The target is a ubiquitin-like protease family profile domain-containing protein from Physalacriaceae.

Target sequence: MLSNEYDIYVAQFGHPLLRGAKHWSIVVMTDPKKMTGIAYQISGGTETYEVKPPEGVDLLDTPTYMGRVKVGKVSSNMVYGDNGVVSLGFILTRTPVVLGNVHWNCQNWVAEGLKRLKDAHHSIDDDSLESLQRRLSSVERESRD

Starting minibinder sequence: NSYRQFETMSDLVEFIEEAAEENGLESDEDRAELAKDFLKYFSKLLDLLMEAEKDELREVVKEFIKQR

Structure prediction before any mutation:
Amino acid sequence: MLSNEYDIYVAQFGHPLLRGAKHWSIVVMTDPKKMTGIAYQISGGTETYEVKPPEGVDLLDTPTYMGRVKVGKVSSNMVYGDNGVVSLGFILTRTPVVLGNVHWNCQNWVAEGLKRLKDAHHSIDDDSLESLQRRLSSVERESRD
Amino acid sequence: NSYRQFETMSDLVEFIEEAAEENGLESDEDRAELAKDFLKYFSKLLDLLMEAEKDELREVVKEFIKQR
């Protein structure tokens, strides 16, 4: 039986030798067996951040993937939205970036995106940025074998 | 007030190729291939790479070459 709901995660990407803040994506897990789904994220740096178009992701085929935490769920018909319904994709792609602030990065964007989803009545857990950072600091990449 | 170590992707690529040369890749073709493979491998981290301290990035390149 196929599920009409997808789990939503924050996935992190990094490298043990790089000490900067890890990259975060909001991932709608469309195939949990393969760990593939749709990634929502920003790119750039302090002066150039932009919201990326949504793109497919295969977490286990991404060498820099370093684990994930579940942050909610979404009905499959609410991912892309249509005809007057505020969808997850419309909300996230319209979530603003902040330029010119060295203390703001993609993790702040993810937290704001999740807050906007929750405000729009999507089923999103009640995490702060700090809570997400704590949760993600304790996770490991899943092993396939 | 900027923490960026590299202004452009070309600057980052040049740095990766210089680090590759320091680690024994002496031909232009080998260095270019290494940089292409490196950037594909780290495609989710390009922003982090652009902001990385240069000594950290040298070690990342060294480890990447060692694992190939």

Every structure and outcome here is a computer prediction, and none has been confirmed by experiment.

How is the thermodynamic favourability of binding affected by changing binder phenylalanine 42 to tryptophan?

Prediction: It falls sharply. In the starting design, Phe42 in helix 2 rests against target His15 and Thr64. With tryptophan, the binder has no reliable placement on the target, perhaps because the double ring is too large for this spot. The starting design remains the current lead.

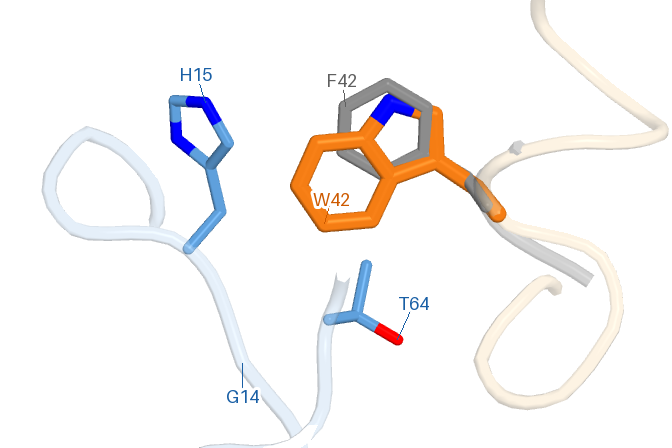
Phenylalanine 42 to tryptophan, overlaid on the earlier pose near Gly14, His15 and Thr64, with the old side chain gray, the new one orange and target residues blue. The close-ups each come from a single predicted structure, whose polar contacts are dashed; only those that persist from model to model count as bonds in the text.

Is binder glutamate 51 to tyrosine a favourable change for binding the target?

Prediction: Neutral, neither favourable nor harmful. Glu51 in helix 3 only grazes target Gly45 and Thr46, while tyrosine lies against Gly44 and Gly45. Binder Lys44 picks up target Thr62, but binder Leu48 loses Gly20, so gains and losses may cancel. The substitution is not kept.

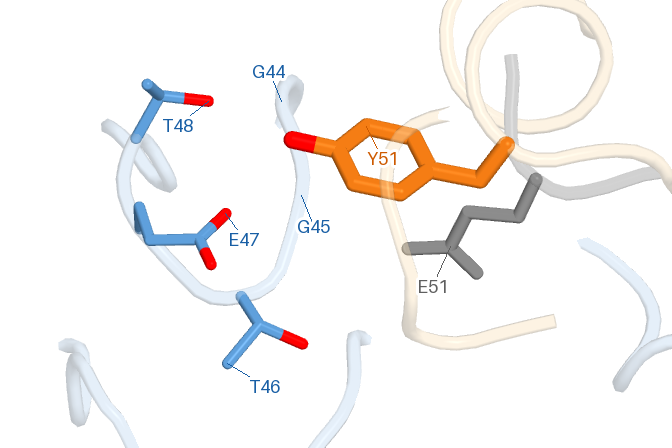
Glutamate 51 to tyrosine, beside target residues Gly44 through Thr48.

How does binder phenylalanine 42 to tyrosine change affinity for the target?

Prediction: It probably rises. The ring still meets target His15 and Thr64, and the added hydroxyl may suit these polar neighbours. Elsewhere, binder Asp47 trades target Gly44 for a hydrogen bond to Tyr49, and binder Glu63 gains one to His15. These shifts may outweigh binder Tyr41 losing Thr64 and binder Lys44 approaching the like-charged target Lys52. This design becomes the current lead.

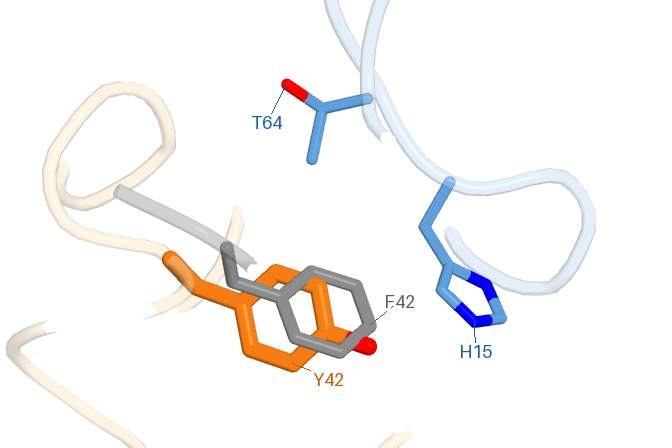
Phenylalanine 42 to tyrosine, with target His15 and Thr64.

What happens to the favourability of binding on changing binder aspartate 47 to tryptophan?

Prediction: It goes down. Asp47 in helix 3 touches and hydrogen-bonds to target Tyr49. Tryptophan contacts Tyr49 and Asn105 without that bond, and binder Lys44 loses its hydrogen bond to target Gln41. A small polar group seems to fit better here than a bulky ring, and Asp47 stays.

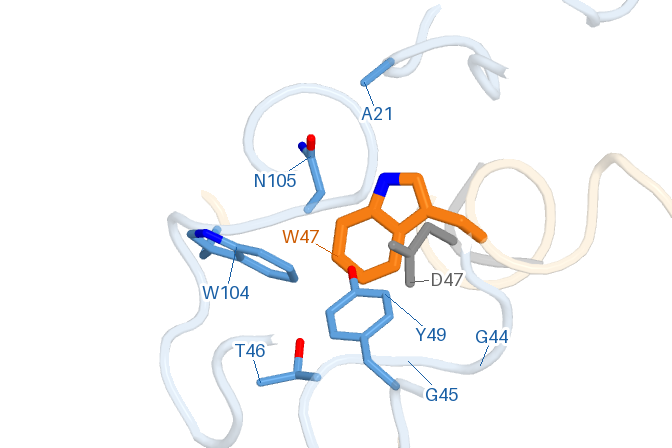
Aspartate 47 to tryptophan, near target Gly44, Tyr49, Trp104 and Asn105.

Are binder glutamate 51 to tyrosine, glutamate 56 to aspartate and valine 60 to glutamate together favourable for binding?

Prediction: No, strongly unfavourable. No dependable complex emerges, and the step is discarded. In the current lead, Glu51 brushes target Gly20 and Ala21, while in helix 4 Glu56 forms a salt bridge with Arg19 and Val60 nestles against His15, Leu17 and Leu18. Tyr51 was neutral earlier, so suspicion falls on shortening the acid at 56 or placing a charge against the leucines, though this step cannot separate them.

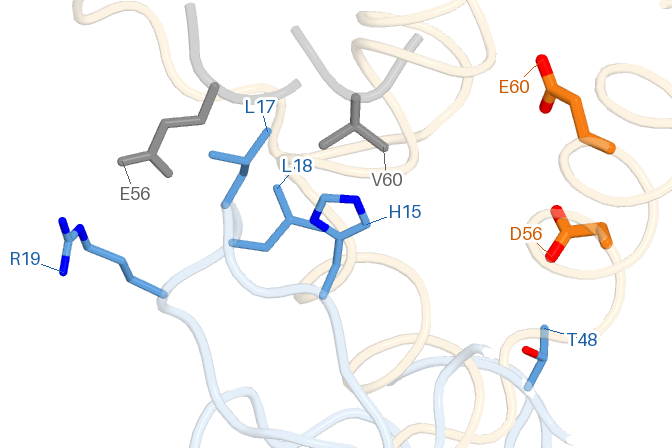
Valine 60 to glutamate and glutamate 56 to aspartate, overlaid on the earlier pose near target His15, Leu17, Leu18 and Arg19.

How does binder valine 60 to aspartate change affinity for the target?

Prediction: It probably drops a great deal. Valine offers a nonpolar surface to target His15, Leu17 and Leu18, and with aspartate the binder finds no convincing pose. A carboxylate here would likely shed water without gaining a good partner, which could also apply to glutamate in the previous step. Val60 stays.

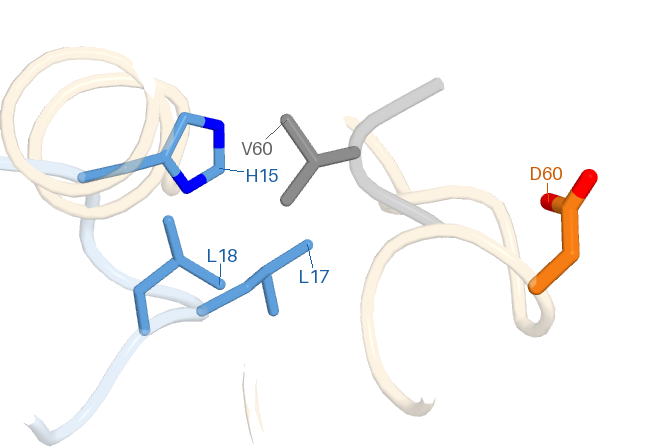
Valine 60 to aspartate, overlaid on the earlier pose beside target His15, Leu17 and Leu18.

How is the thermodynamic favourability of binding affected by changing binder glutamate 56 to tyrosine?

Prediction: It goes down. The salt bridge with target Arg19 gives way to ring packing against Leu17. That contact apparently does not repay the loss of a complementary charge, and the current lead is unchanged.

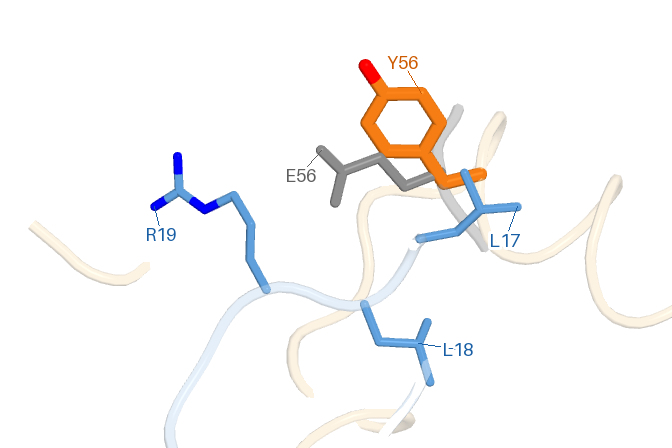
Glutamate 56 to tyrosine, with target Leu17, Leu18 and Arg19.

Does binder lysine 44 to serine favour binding to the target?

Prediction: No, it is unfavourable. From the loop between helices 2 and 3, Lys44 lies against target Phe13 and His23, hydrogen-bonds to Gln41 and pairs with Glu55, although it sits near the positive Lys52. Serine replaces all this with a hydrogen bond to Thr64, and binder Asp47 loses its bond to Tyr49. The lost packing, including that on Phe13, may be part of the cost. Serine is not adopted.

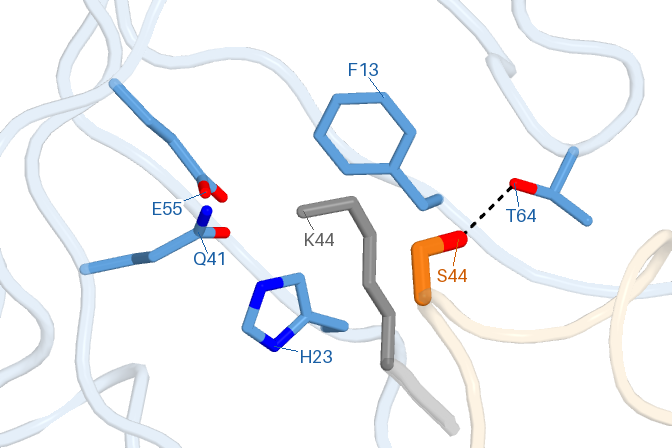
Lysine 44 to serine, among target Phe13, His23, Gln41, Glu55 and Thr64.

How do binder threonine 8 to serine, tyrosine 42 to phenylalanine and leucine 46 to phenylalanine together change affinity?

Prediction: They probably lower it. Loop position 8 has no lasting contact with the target either way. Phe42 still meets target His15 and Thr64, but in helix 3 Phe46 lacks the contact Leu46 makes with Gly44, and binder Asp47 loses its bond to Tyr49. Undoing the earlier gain at 42 plausibly contributes, though the other substitutions may too. None is kept.

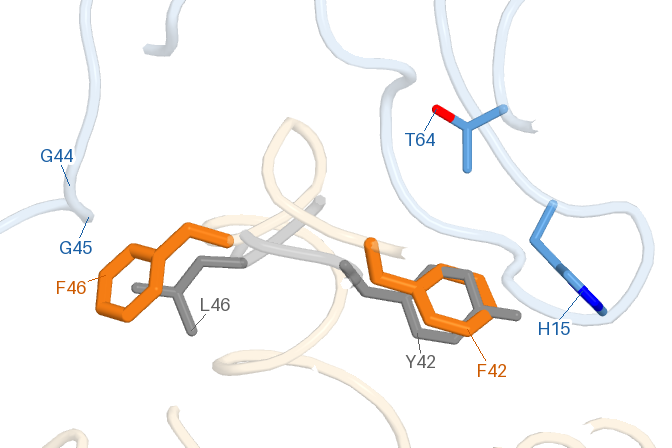
Tyrosine 42 to phenylalanine and leucine 46 to phenylalanine, near target His15, Gly44, Gly45 and Thr64.

What does binder tyrosine 42 to leucine do to the favourability of binding?

Prediction: It lowers it sharply. Leucine hardly reaches target His15 and Thr64, and binder Glu63 loses its hydrogen bond to His15. With tryptophan also faring badly, the site seems to prefer a single flat aromatic ring. Tyr42 stays.

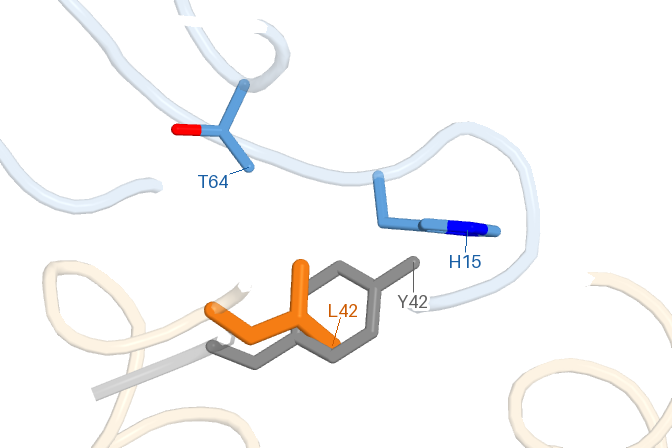
Tyrosine 42 to leucine, with target His15 and Thr64.

Is the combination of binder aspartate 47 to valine, leucine 48 to isoleucine and glutamate 56 to leucine favourable for binding?

Prediction: No, highly unfavourable. The binder cannot be placed with confidence, and the step is dropped. The substitutions remove the groups that bond to target Tyr49 and Arg19, and reshape Leu48, which lies against Leu18, Gly20 and Ala21. Valine and isoleucine also branch close to the backbone and could unsettle helix 3. No single cause can be picked out.

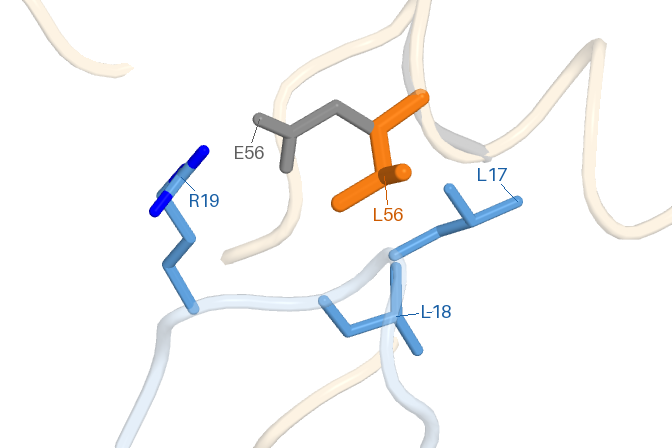
Glutamate 56 to leucine, overlaid on the earlier pose near target Leu17, Leu18 and Arg19.

How does binder leucine 45 to methionine change affinity for the target?

Prediction: It probably falls. Leu45, in the loop before helix 3, presses against target Phe13, Gly14 and Thr64. Methionine keeps Gly14 and Thr64 but misses Phe13, suggesting that a flexible, unbranched chain fills this space less well. It is not carried forward.

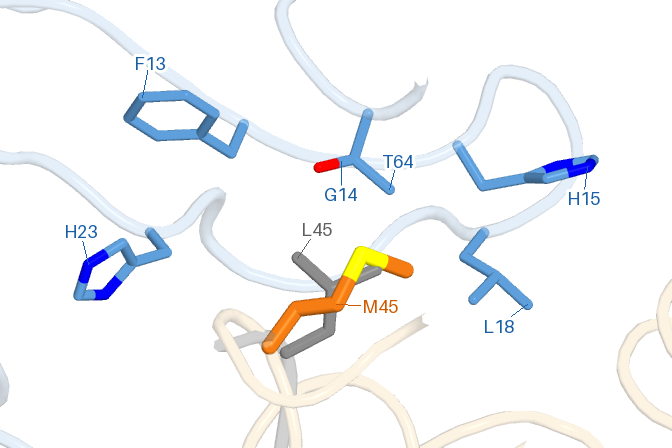
Leucine 45 to methionine, near target Phe13, Gly14 and Thr64.

How is the thermodynamic favourability of binding affected by changing binder valine 60 to isoleucine?

Prediction: It is essentially unaffected. Isoleucine meets target His15, Leu17 and Leu18 just as valine does. Nonpolar character seems to matter more here than an extra carbon, and the current lead retains valine.

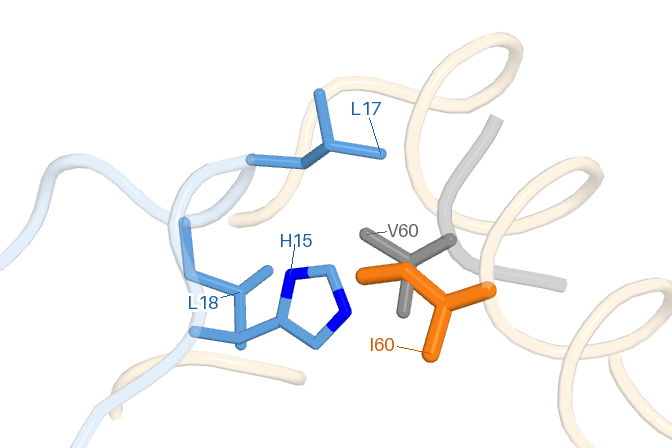
Valine 60 to isoleucine, with target His15, Leu17 and Leu18.

Do binder leucine 45 to isoleucine, alanine 52 to leucine and glutamate 56 to lysine together favour binding?

Prediction: No, they are very unfavourable. No trustworthy pose results, so the current lead stands. In that design, Leu45 contacts target Phe13, Gly14 and Thr64, loop residue Ala52 skims Leu18, and Glu56 pairs with Arg19. Lysine could turn that attraction into repulsion, and Leu52 might crowd the target, but this step alone cannot apportion the loss.

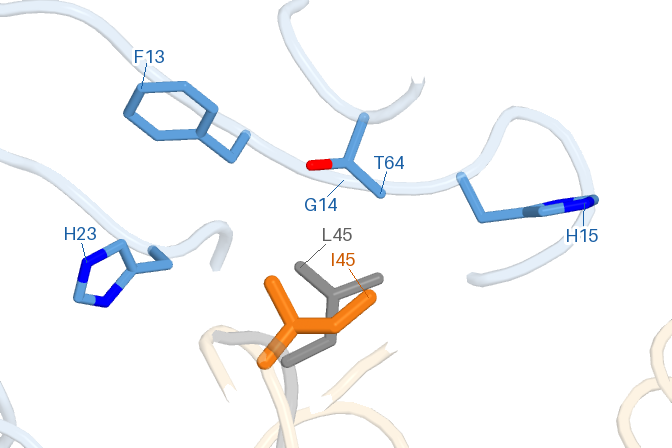
Leucine 45 to isoleucine, overlaid on the earlier pose near target Phe13, Gly14 and Thr64.

How does binder glutamate 63 to tyrosine change affinity for the target?

Prediction: It probably goes down. Glu63 in helix 4 hydrogen-bonds to target His15, whereas tyrosine leans on Leu17. Binder Tyr42 gains a bond to His15, and binder Glu56 gains Leu18 and a bond to the Arg19 backbone, but binder Asp47 loses its bond to Tyr49 and Leu48 loses Gly20. Such mixed changes give no clear explanation. Glu63 stays.

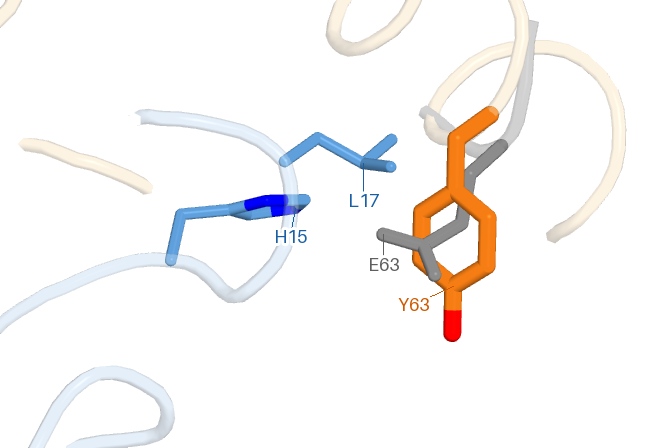
Glutamate 63 to tyrosine, with target His15 and Leu17.

How does the favourability of binding respond to binder glutamate 56 to tryptophan?

Prediction: It falls steeply. Tryptophan cannot form the salt bridge with target Arg19, and the binder has no reliable placement. As with tyrosine, losing the charge probably hurts, and the larger ring may add crowding. Glu56 stays.

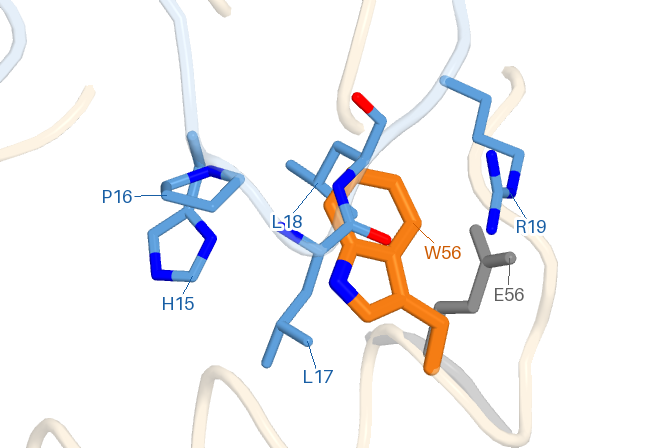
Glutamate 56 to tryptophan, overlaid on the earlier pose beside target residues His15 through Arg19.

Is binder leucine 45 to isoleucine, on its own, a favourable change for binding?

Prediction: Yes, favourable. Isoleucine keeps target Phe13, Gly14 and Thr64. Binder Lys44 is no longer close to target Lys52, while binder Asp47 loses its bond to Tyr49. A snugger fit or less repulsion might explain the gain, though the contacts do not settle it. The earlier loss with Ile45 therefore probably involved the accompanying Leu52 or Lys56. This design becomes the current lead.

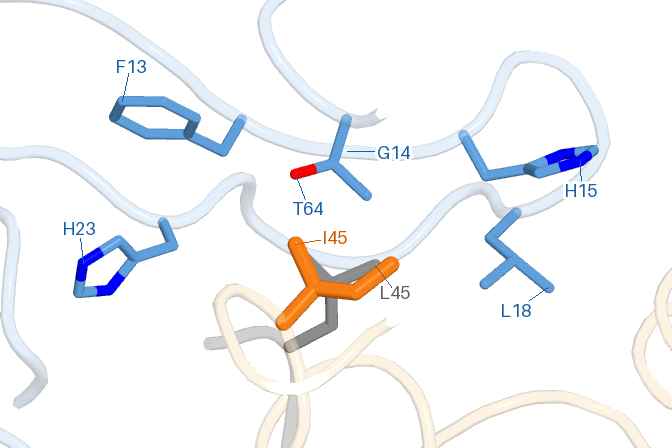
Leucine 45 to isoleucine, near target Phe13, Gly14 and Thr64.

How do binder glutamate 7 to lysine, serine 10 to alanine and lysine 44 to alanine together change affinity?

Prediction: They probably raise it. Loop position 7 goes from no stable contact to grazing target Thr48, and position 10 in helix 1 has no steady contact before or after. Ala44 gives up target His23, Gln41 and Glu55 but, unlike serine, keeps Phe13. Binder Asp47 and Leu48 now reach His23, with Asp47 forming a hydrogen bond. Removing the long lysine may make room for them, but no substitution can be credited individually. All are carried forward.

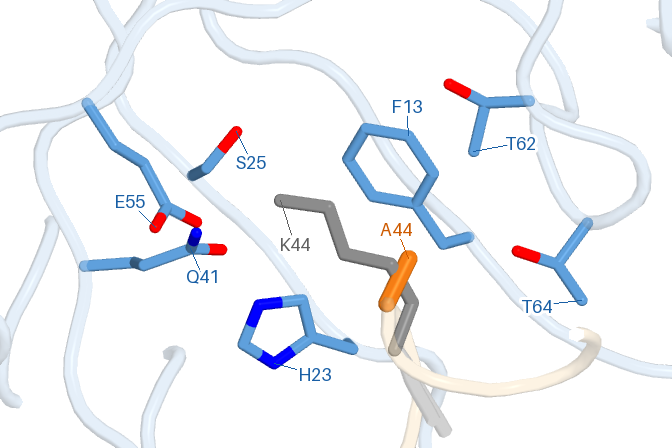
Lysine 44 to alanine, near target Phe13, His23, Gln41 and Glu55.

This last design is the best overall, combining Lys7, Ala10, Tyr42, Ala44 and Ile45. It is predicted to bind far better than the start, with a confidently modelled interface.

Final sequence: NSYRQFKTMADLVEFIEEAAEENGLESDEDRAELAKDFLKYYSAILDLLMEAEKDELREVVKEFIKQR

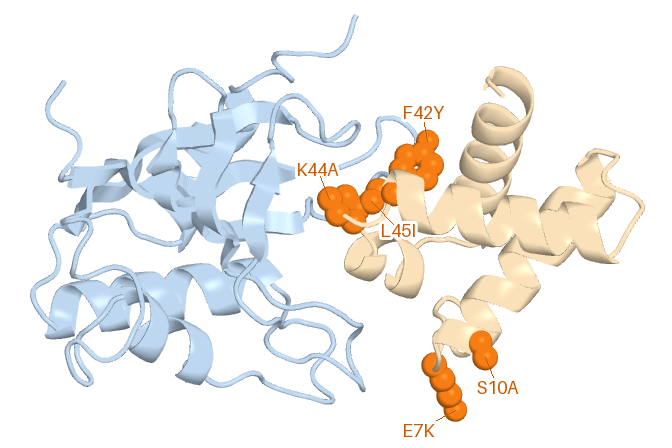
The whole final complex, with the target pale blue, the binder pale orange and the side chains that differ from the start as orange spheres.

For this target, the predictions favour close packing along the stretch from Phe13 to Arg19 and at Thr64. Binder position 42 does best with tyrosine, which in the final model contacts Thr64 and hydrogen-bonds to His15. Position 45 needs a branched nonpolar side chain against Phe13 and Gly14, preferably isoleucine, and position 60 suits valine or isoleucine against His15, Leu17 and Leu18.

Around this core, the models favour keeping the binder's acids: Glu56 by target Arg19, whose backbone it finally bonds to, Glu63 at His15, and Asp47 at His23. Binder Tyr41 on target Pro63, Leu48 on Lys22 and His23, and Glu51 bonding to Thr46 complete the interface. Alanine works at 44, at least alongside Lys7 and Ala10. The predictions argue against a negative charge at 60, aromatic replacements at 47, 56 or 63, tryptophan or leucine at 42, serine at 44 and methionine at 45.